# Mutations at the interface of a nanobody and a RutC family protein

The starting design is a 113-residue nanobody modelled against a RutC family protein. All structures here are computed, and each change in binding is a prediction model's assessment of the variant's interface, not a measurement.

Target sequence: MTSRQNISSGSAFEAQIGYSRAVVTGDWVFVSGTTGYNYSTGDISSDVAEQADQTLTNIAAALKDAGASIEDVVRVRYILPDRDDFPKTWPVLQKWFGNVRPAATMVQSALMKEEMKIEIEVTARKGCGNAADQGPVA

Starting nanobody: QVQLQESGGGLVQAGGSLRLSCAASGNIKKFYEMGWYRQAPGKEREFVAAISIGGLTIYADSVKGRFTISRDNAKNTVYLQMNSLKPEDTAVYYCASGNKKYWGQGTQVTVSS

Predicted starting complex, target first:
Amino acid sequence: MTSRQNISSGSAFEAQIGYSRAVVTGDWVFVSGTTGYNYSTGDISSDVAEQADQTLTNIAAALKDAGASIEDVVRVRYILPDRDDFPKTWPVLQKWFGNVRPAATMVQSALMKEEMKIEIEVTARKGCGNAADQGPVA
Amino acid sequence: QVQLQESGGGLVQAGGSLRLSCAASGNIKKFYEMGWYRQAPGKEREFVAAISIGGLTIYADSVKGRFTISRDNAKNTVYLQMNSLKPEDTAVYYCASGNKKYWGQGTQVTVSS
Repeated sequence: MTSRQNISSGSAFEAQIGYSRAVVTGDWVFVSGTTGYNYSTGDISSDVAEQADQTLTNIAAALKDAGASIEDVVRVRYILPDRDDFPKTWPVLQKWFGNVRPAATMVQSALMKEEMKIEIEVTARKGCGNAADQGPVA
Repeated sequence: QVQLQESGGGLVQAGGSLRLSCAASGNIKKFYEMGWYRQAPGKEREFVAAISIGGLTIYADSVKGRFTISRDNAKNTVYLQMNSLKPEDTAVYYCASGNKKYWGQGTQVTVSS
């Protein structure tokens, strides 16, 4: 099946600006850039490691909605306004990606709000994390 | 948990104004995005307006220029100022969080011709 599915977060801004929470095409899932807000409460931590953890929590939820999981992530981009903050996130990144080890890029760039200390973008291929299990698959 | 409560609905003549309020309570500090929706009898619920945490606003074409959404983050309250009301604005108005996880109970707005 090569159909396209746009995954929505429910945000009215998606239609206004012309973006999706994620796009599924075939086995591929492209998740929009994500930040460390708790979208139900509006909270964002002042600590970049806590922001990274919340960001990956948000990404994991979007992947689940798209029929994938964090283990399926093959590509990640980290965007940070302060490059010195990146090592502070490493324990969190190891927790989420230590066994997944996606191809990665880090860049230093301003983000849309001053309180945002990290934004993360991922690409996944459905089921590829299962192929990394012990033993062959058919 | 989070509770949303609308107020300010009522009966008004065409051309009149109403101001709706949506107060958020419970385990929150501030909402990332809030919106107003409305549902007329026999119709699907439709989008009216939304406001982001940073104050960016969007409106349905049918209300643009007549309605204004605003927020008071200190009070966790979102407002909908409705001017130049028309009979087709008659509906139950609901506020909701941006992810549509939390909804208010609704407030009736009736615009008489």

Numbering is sequential along each chain and follows no antibody scheme. The nanobody's framework residue F47 and CDR2 residues S52, L56 and I58 cover a helical patch formed by target A12, F13 and Q16. In CDR1, E33 lies against target F13 and hydrogen bonds to target S11 and the A12 backbone. Nanobody Y32 rests on target loop residues Y37 and Y39, while nanobody K30 pairs its backbone with target T41 and G42. In CDR3, G98, N99 and K100 hydrogen bond to target S11, S40 and G10, respectively. This design is the first incumbent, the best so far, from which each variant is made and against which it is judged.

## Variant 1: I51W/I58Q

The CDR2 pair I51W/I58Q is predicted to weaken binding. I51 only grazes target F13, whereas I58 packs against target A12, F13 and Q16. The variant has no reliable pose, so the cost could come from polar glutamine on a largely hydrophobic patch, from the bulk of tryptophan, or from both.

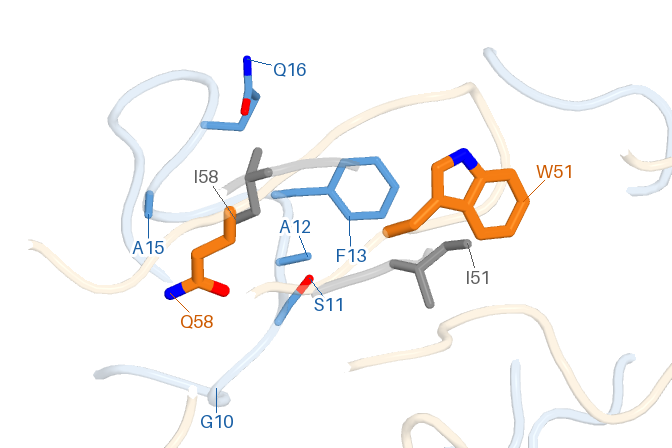
I51W/I58Q near target A12, F13 and Q16, with old side chains in gray, new ones in orange and target residues in blue. Only one of the repeated predictions is pictured each time, with dashes for its possible hydrogen bonds; the text goes by what most predictions agree on, which may be fewer bonds.

## Variant 2: F31H/E33S/I51N/S52I

Combining F31H/E33S in CDR1 with I51N/S52I in CDR2 diminishes predicted binding. F31 and I51 are marginal to the interface, but S52 touches target F13 and E33 hydrogen bonds to target S11 and A12. Serine is probably too short to replace that glutamate, although the variant cannot be placed with confidence and no mutation is isolated.

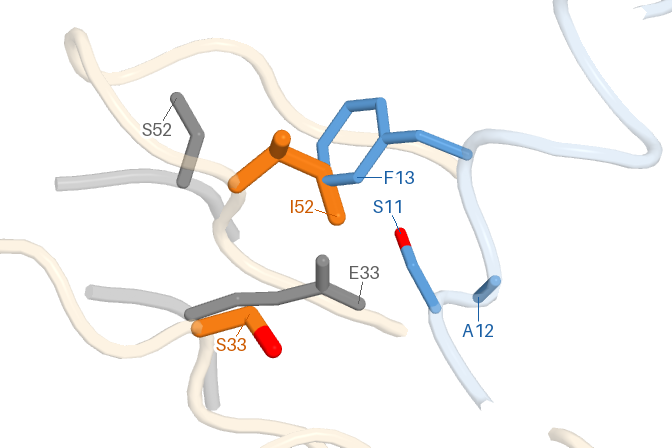
E33S and S52I beside target S11, A12 and F13, with the variant superimposed on the earlier pose.

## Variant 3: A50L

On its own, A50L in CDR2 is predicted to weaken binding. The alanine just reaches target A12 and F13, and the leucine variant lacks a dependable pose. The space may be too shallow for a larger side chain. The starting design remains the incumbent.

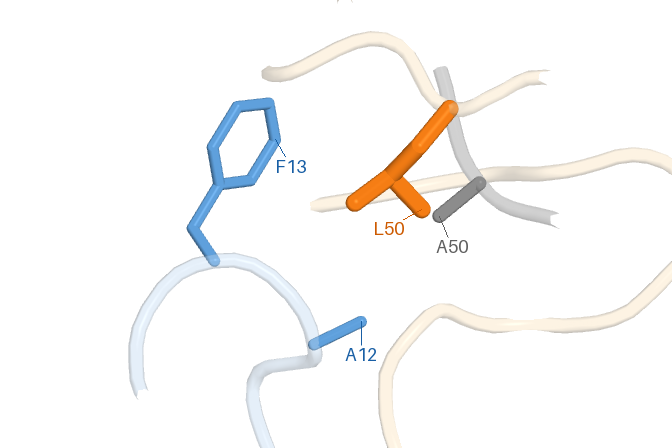
A50L beside target A12 and F13.

## Variant 4: L56F

L56F, also in CDR2, is predicted to strengthen binding. Leucine contacts target F13, and phenylalanine keeps that contact while reaching target M112. The broader ring plausibly bridges these hydrophobic side chains, one in a helix and the other in a loop. L56F is carried forward.

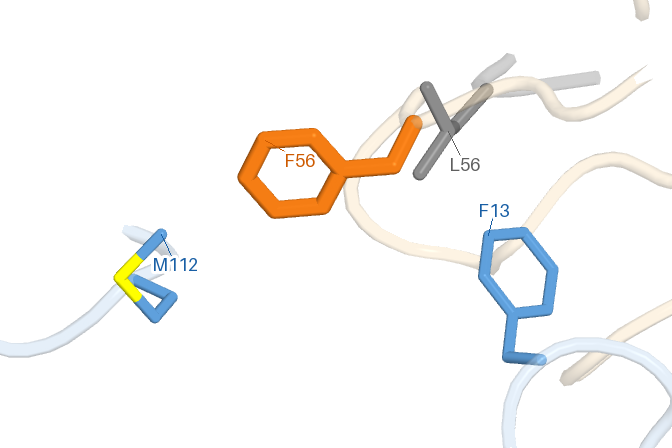
L56F with target F13 and M112.

## Variant 5: I58F/G98H

With I58F/G98H, binding is predicted to weaken sharply. In the incumbent, I58 sits on the target's helical patch and G98 makes a backbone hydrogen bond with target S11. Either new ring could crowd a close approach, but no trustworthy pose emerges to show which. Both mutations are dropped.

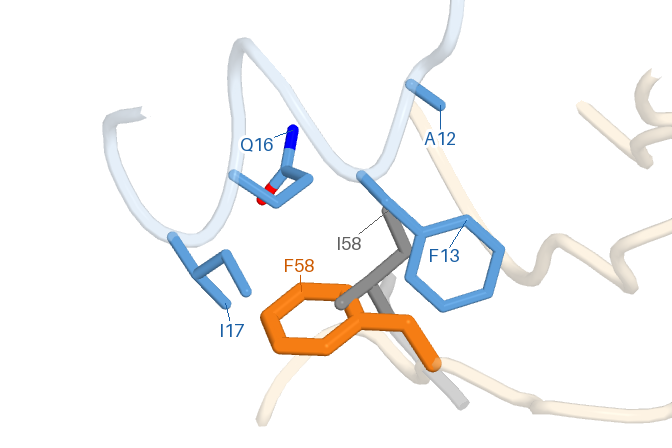
I58F near target A12, F13, Q16 and I17.

## Variant 6: Y32K/G54K

Y32K/G54K is predicted to diminish binding greatly. Y32 normally lies against target Y37 and Y39, and G54 in CDR2 skims target K113. The variant's placement is uncertain, but lost aromatic packing at position 32 and repulsion between the new K54 and target K113 are both reasonable explanations.

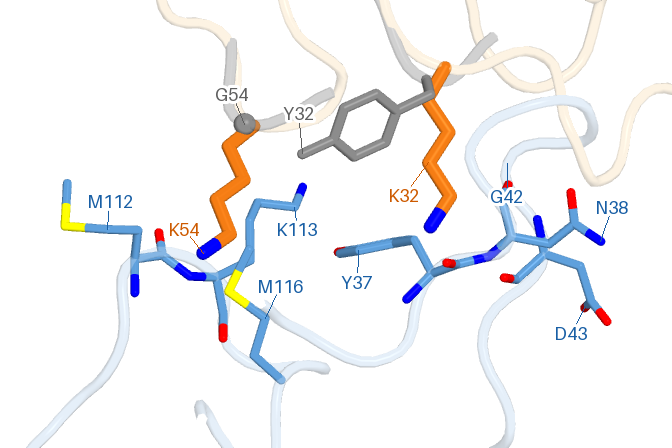
Y32K/G54K overlaid on the earlier pose, near target Y37, M112, K113 and M116.

## Variant 7: G98P

G98P in CDR3 leaves predicted binding about the same. Proline, which has no amide hydrogen, loses glycine's backbone bond to target S11 and only brushes target G10. Nanobody Y32, I58 and K100 also lose contacts with target Y37, A12 and G10, respectively. The contacts do not explain why this costs so little. The L56F design stays the incumbent.

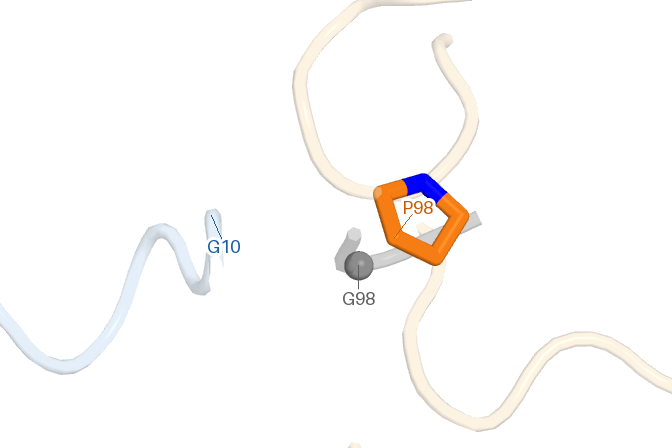
G98P next to target G10.

## Variant 8: K30R/I58V

Together, K30R and I58V are predicted to boost binding. In the incumbent, K30 touches target G42 and forms a salt bridge with target E115. Arginine retains both and adds hydrogen bonds to the target backbone at T41 and G42. The smaller V58 gives up target A12 but holds F13 and Q16. Better loop contacts or an easier fit against the helix could account for the gain, and both mutations are kept.

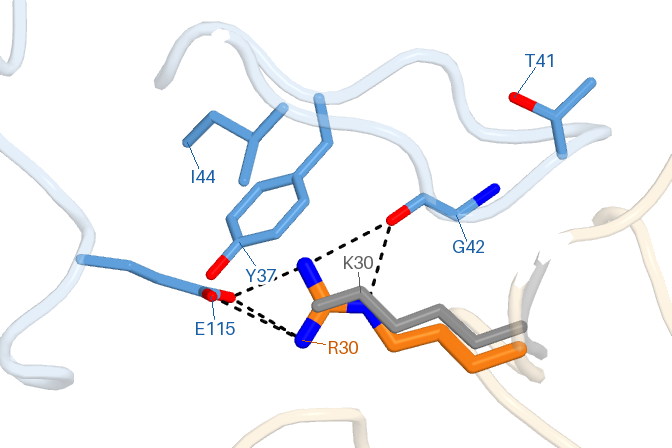
K30R among target Y37, T41, G42 and E115.

## Variant 9: E33Y/K100T

Predicted binding is much weaker with E33Y/K100T. The mutations remove the carboxylate that bonds to target S11 and A12, along with a lysine resting on target G10, and no convincing pose results. This second setback on replacing E33 suggests that the glutamate matters, although neither variant changes it alone.

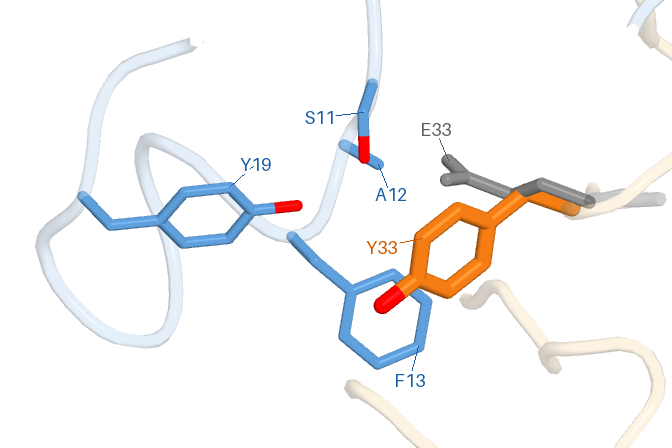
E33Y near target S11, A12, F13 and Y19, with the variant laid over the earlier pose.

## Variant 10: Y32F/S52D/I53V/G54P

The set Y32F/S52D/I53V/G54P is predicted to strengthen binding. F32 preserves the packing against target Y37 and Y39, D52 stays on target F13, and V53 keeps target Y37 while adding G42. Where glycine hardly reached target K113, P54 packs against target Y37, K113 and M116, and its backbone hydrogen bonds to K113.

Elsewhere, nanobody F56 gains target K113, nanobody R30 moves its salt bridge from target E115 to D43, and nanobody I28 and K29 release target T41. Proline may help by filling space and stiffening CDR2, but its share cannot be separated. All four mutations enter the incumbent.

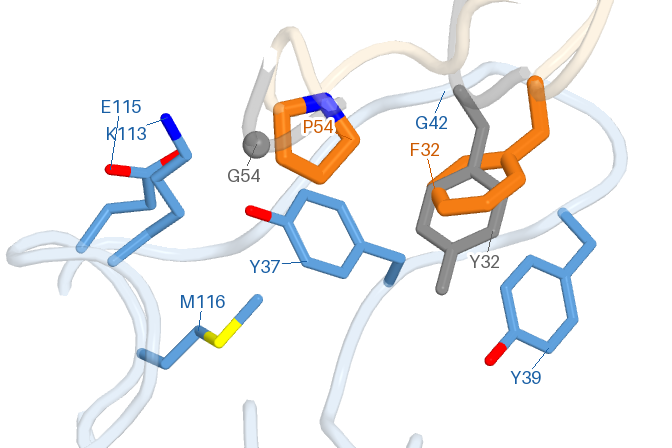
Y32F and G54P with target Y37, Y39, K113 and M116.

## Variant 11: R30S/V58F

R30S/V58F is predicted to weaken binding considerably. R30 engages target T41, G42 and D43, whereas serine merely grazes target Y39. F58 still meets target F13 and Q16 but lacks the I17 contact that valine makes in this incumbent. Nanobody K29 also loses its salt bridge to target D43, and nanobody F32 leaves target Y37, suggesting a shift across the interface.

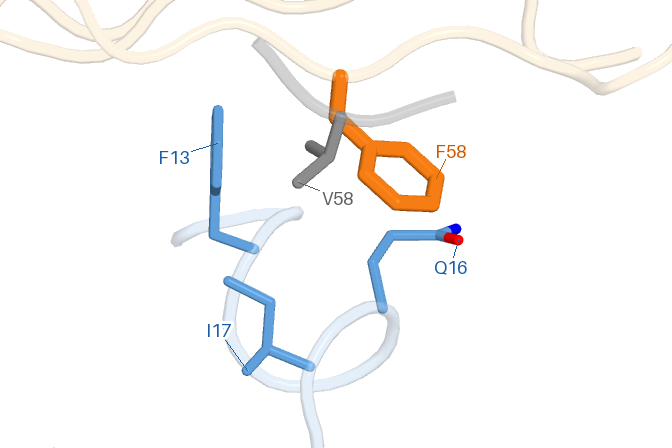
V58F beside target F13, Q16 and I17.

## Variant 12: R30W/A50V/F56I/T57L

Introducing R30W/A50V/F56I/T57L greatly diminishes predicted binding. Tryptophan makes no stable contact in place of arginine's polar ones, and I56 retains target F13 and M112 but loses K113. V50 packs more fully against target A12 and F13, while position 57 remains peripheral. Nanobody K29, P54 and K100 lose polar contacts too, so the added packing apparently fails to compensate. The incumbent is unchanged.

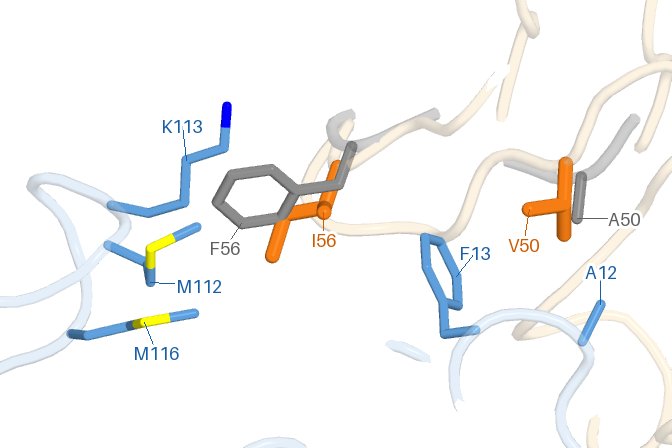
A50V and F56I near target A12, F13, M112 and K113.

## Variant 13: M34I/K101E

M34I in CDR1 and K101E in CDR3 are jointly predicted to boost binding. Neither position touches the target consistently, before or after. Nanobody K29 gains packing against target G42, while nanobody R30 loses contacts with target T41, G42 and D43. These changes do not explain the gain, which may be an indirect effect of loop shape or charge. Both mutations are retained.

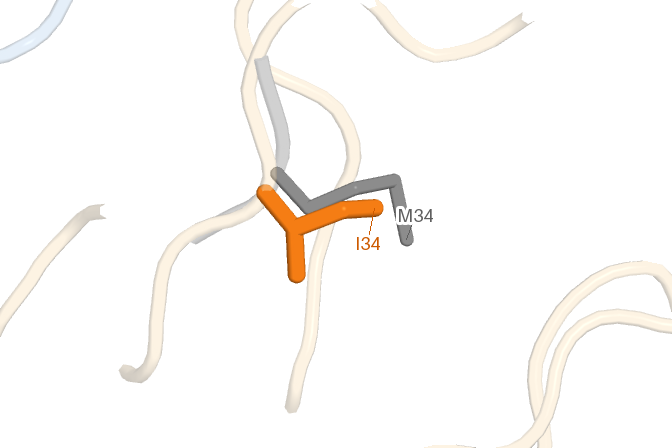
M34I, with no target residue close enough to be drawn.

## Variant 14: F32Y/T57P

For F32Y/T57P, binding is predicted to weaken markedly. F32 packs against target Y37 and Y39, but the restored tyrosine has no lasting contact, and nanobody F31 engages target Y39, T41 and G42 instead. P57, like threonine, scarcely reaches target F13. Because tyrosine packed well in earlier designs, its hydroxyl is not clearly at fault, and proline may instead distort CDR2. Neither mutation is kept.

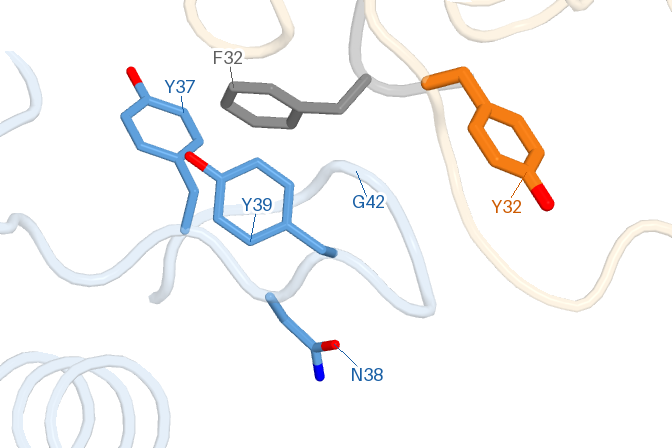
F32Y near target Y37, N38, Y39 and G42.

## Variant 15: V58F

V58F alone is predicted to diminish binding substantially. Phenylalanine keeps valine's contacts with target F13 and Q16 and adds I17. Across the interface, however, nanobody K29 loses target G42 and D43, and nanobody F32 loses target Y37, while new contacts form with target Y39 and G10. The ring probably pushes the nanobody into a less favorable position, a reading consistent with both earlier F58 variants.

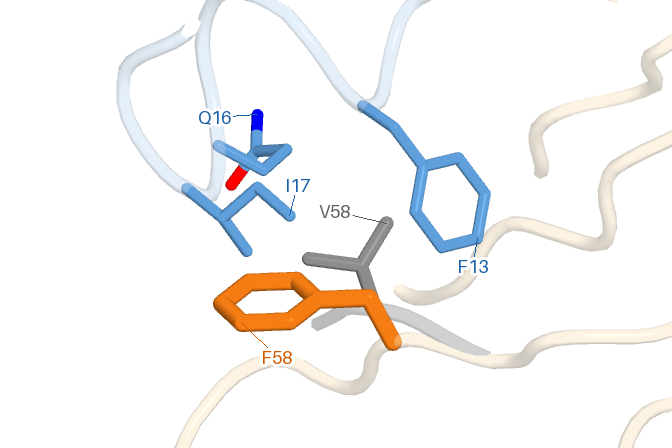
V58F against target F13, Q16 and I17.

## The final design

The best design is variant 13, which carries K30R/Y32F/M34I/S52D/I53V/G54P/L56F/I58V/K101E. Its interface is confidently modelled, and it is predicted to bind far more strongly than the starting nanobody.

Final nanobody: QVQLQESGGGLVQAGGSLRLSCAASGNIKRFFEIGWYRQAPGKEREFVAAIDVPGFTVYADSVKGRFTISRDNAKNTVYLQMNSLKPEDTAVYYCASGNKEYWGQGTQVTVSS

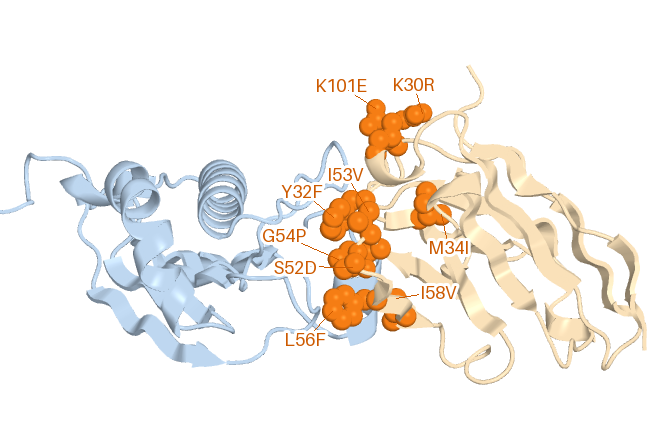
The final complex, with the target in pale blue, the nanobody in pale orange and side chains that differ from the start as orange spheres.

The predictions favor a binder that surrounds target F13 while holding the loop around target Y37 and Y39. The clearest preferences, from single mutations, are an aromatic ring at nanobody position 56 to span target F13 and M112, a compact aliphatic residue such as valine at 58, and a small residue at 50. Combined mutations support glutamate at 33 for target S11 and A12, phenylalanine at 32 for the target tyrosines, and valine and proline at 53 and 54 against target Y37. Basic residues at 29 and 30 appear to suit the region around target D43, with nanobody K29 making the final salt bridge.

The predictions disfavor extra bulk against the helical patch, particularly leucine at 50 and phenylalanine at 58, even where it adds local contacts. Less certainly, they argue against replacing nanobody E33, placing lysine at 32 or 54, removing the positive charge at 30, or introducing proline at 57.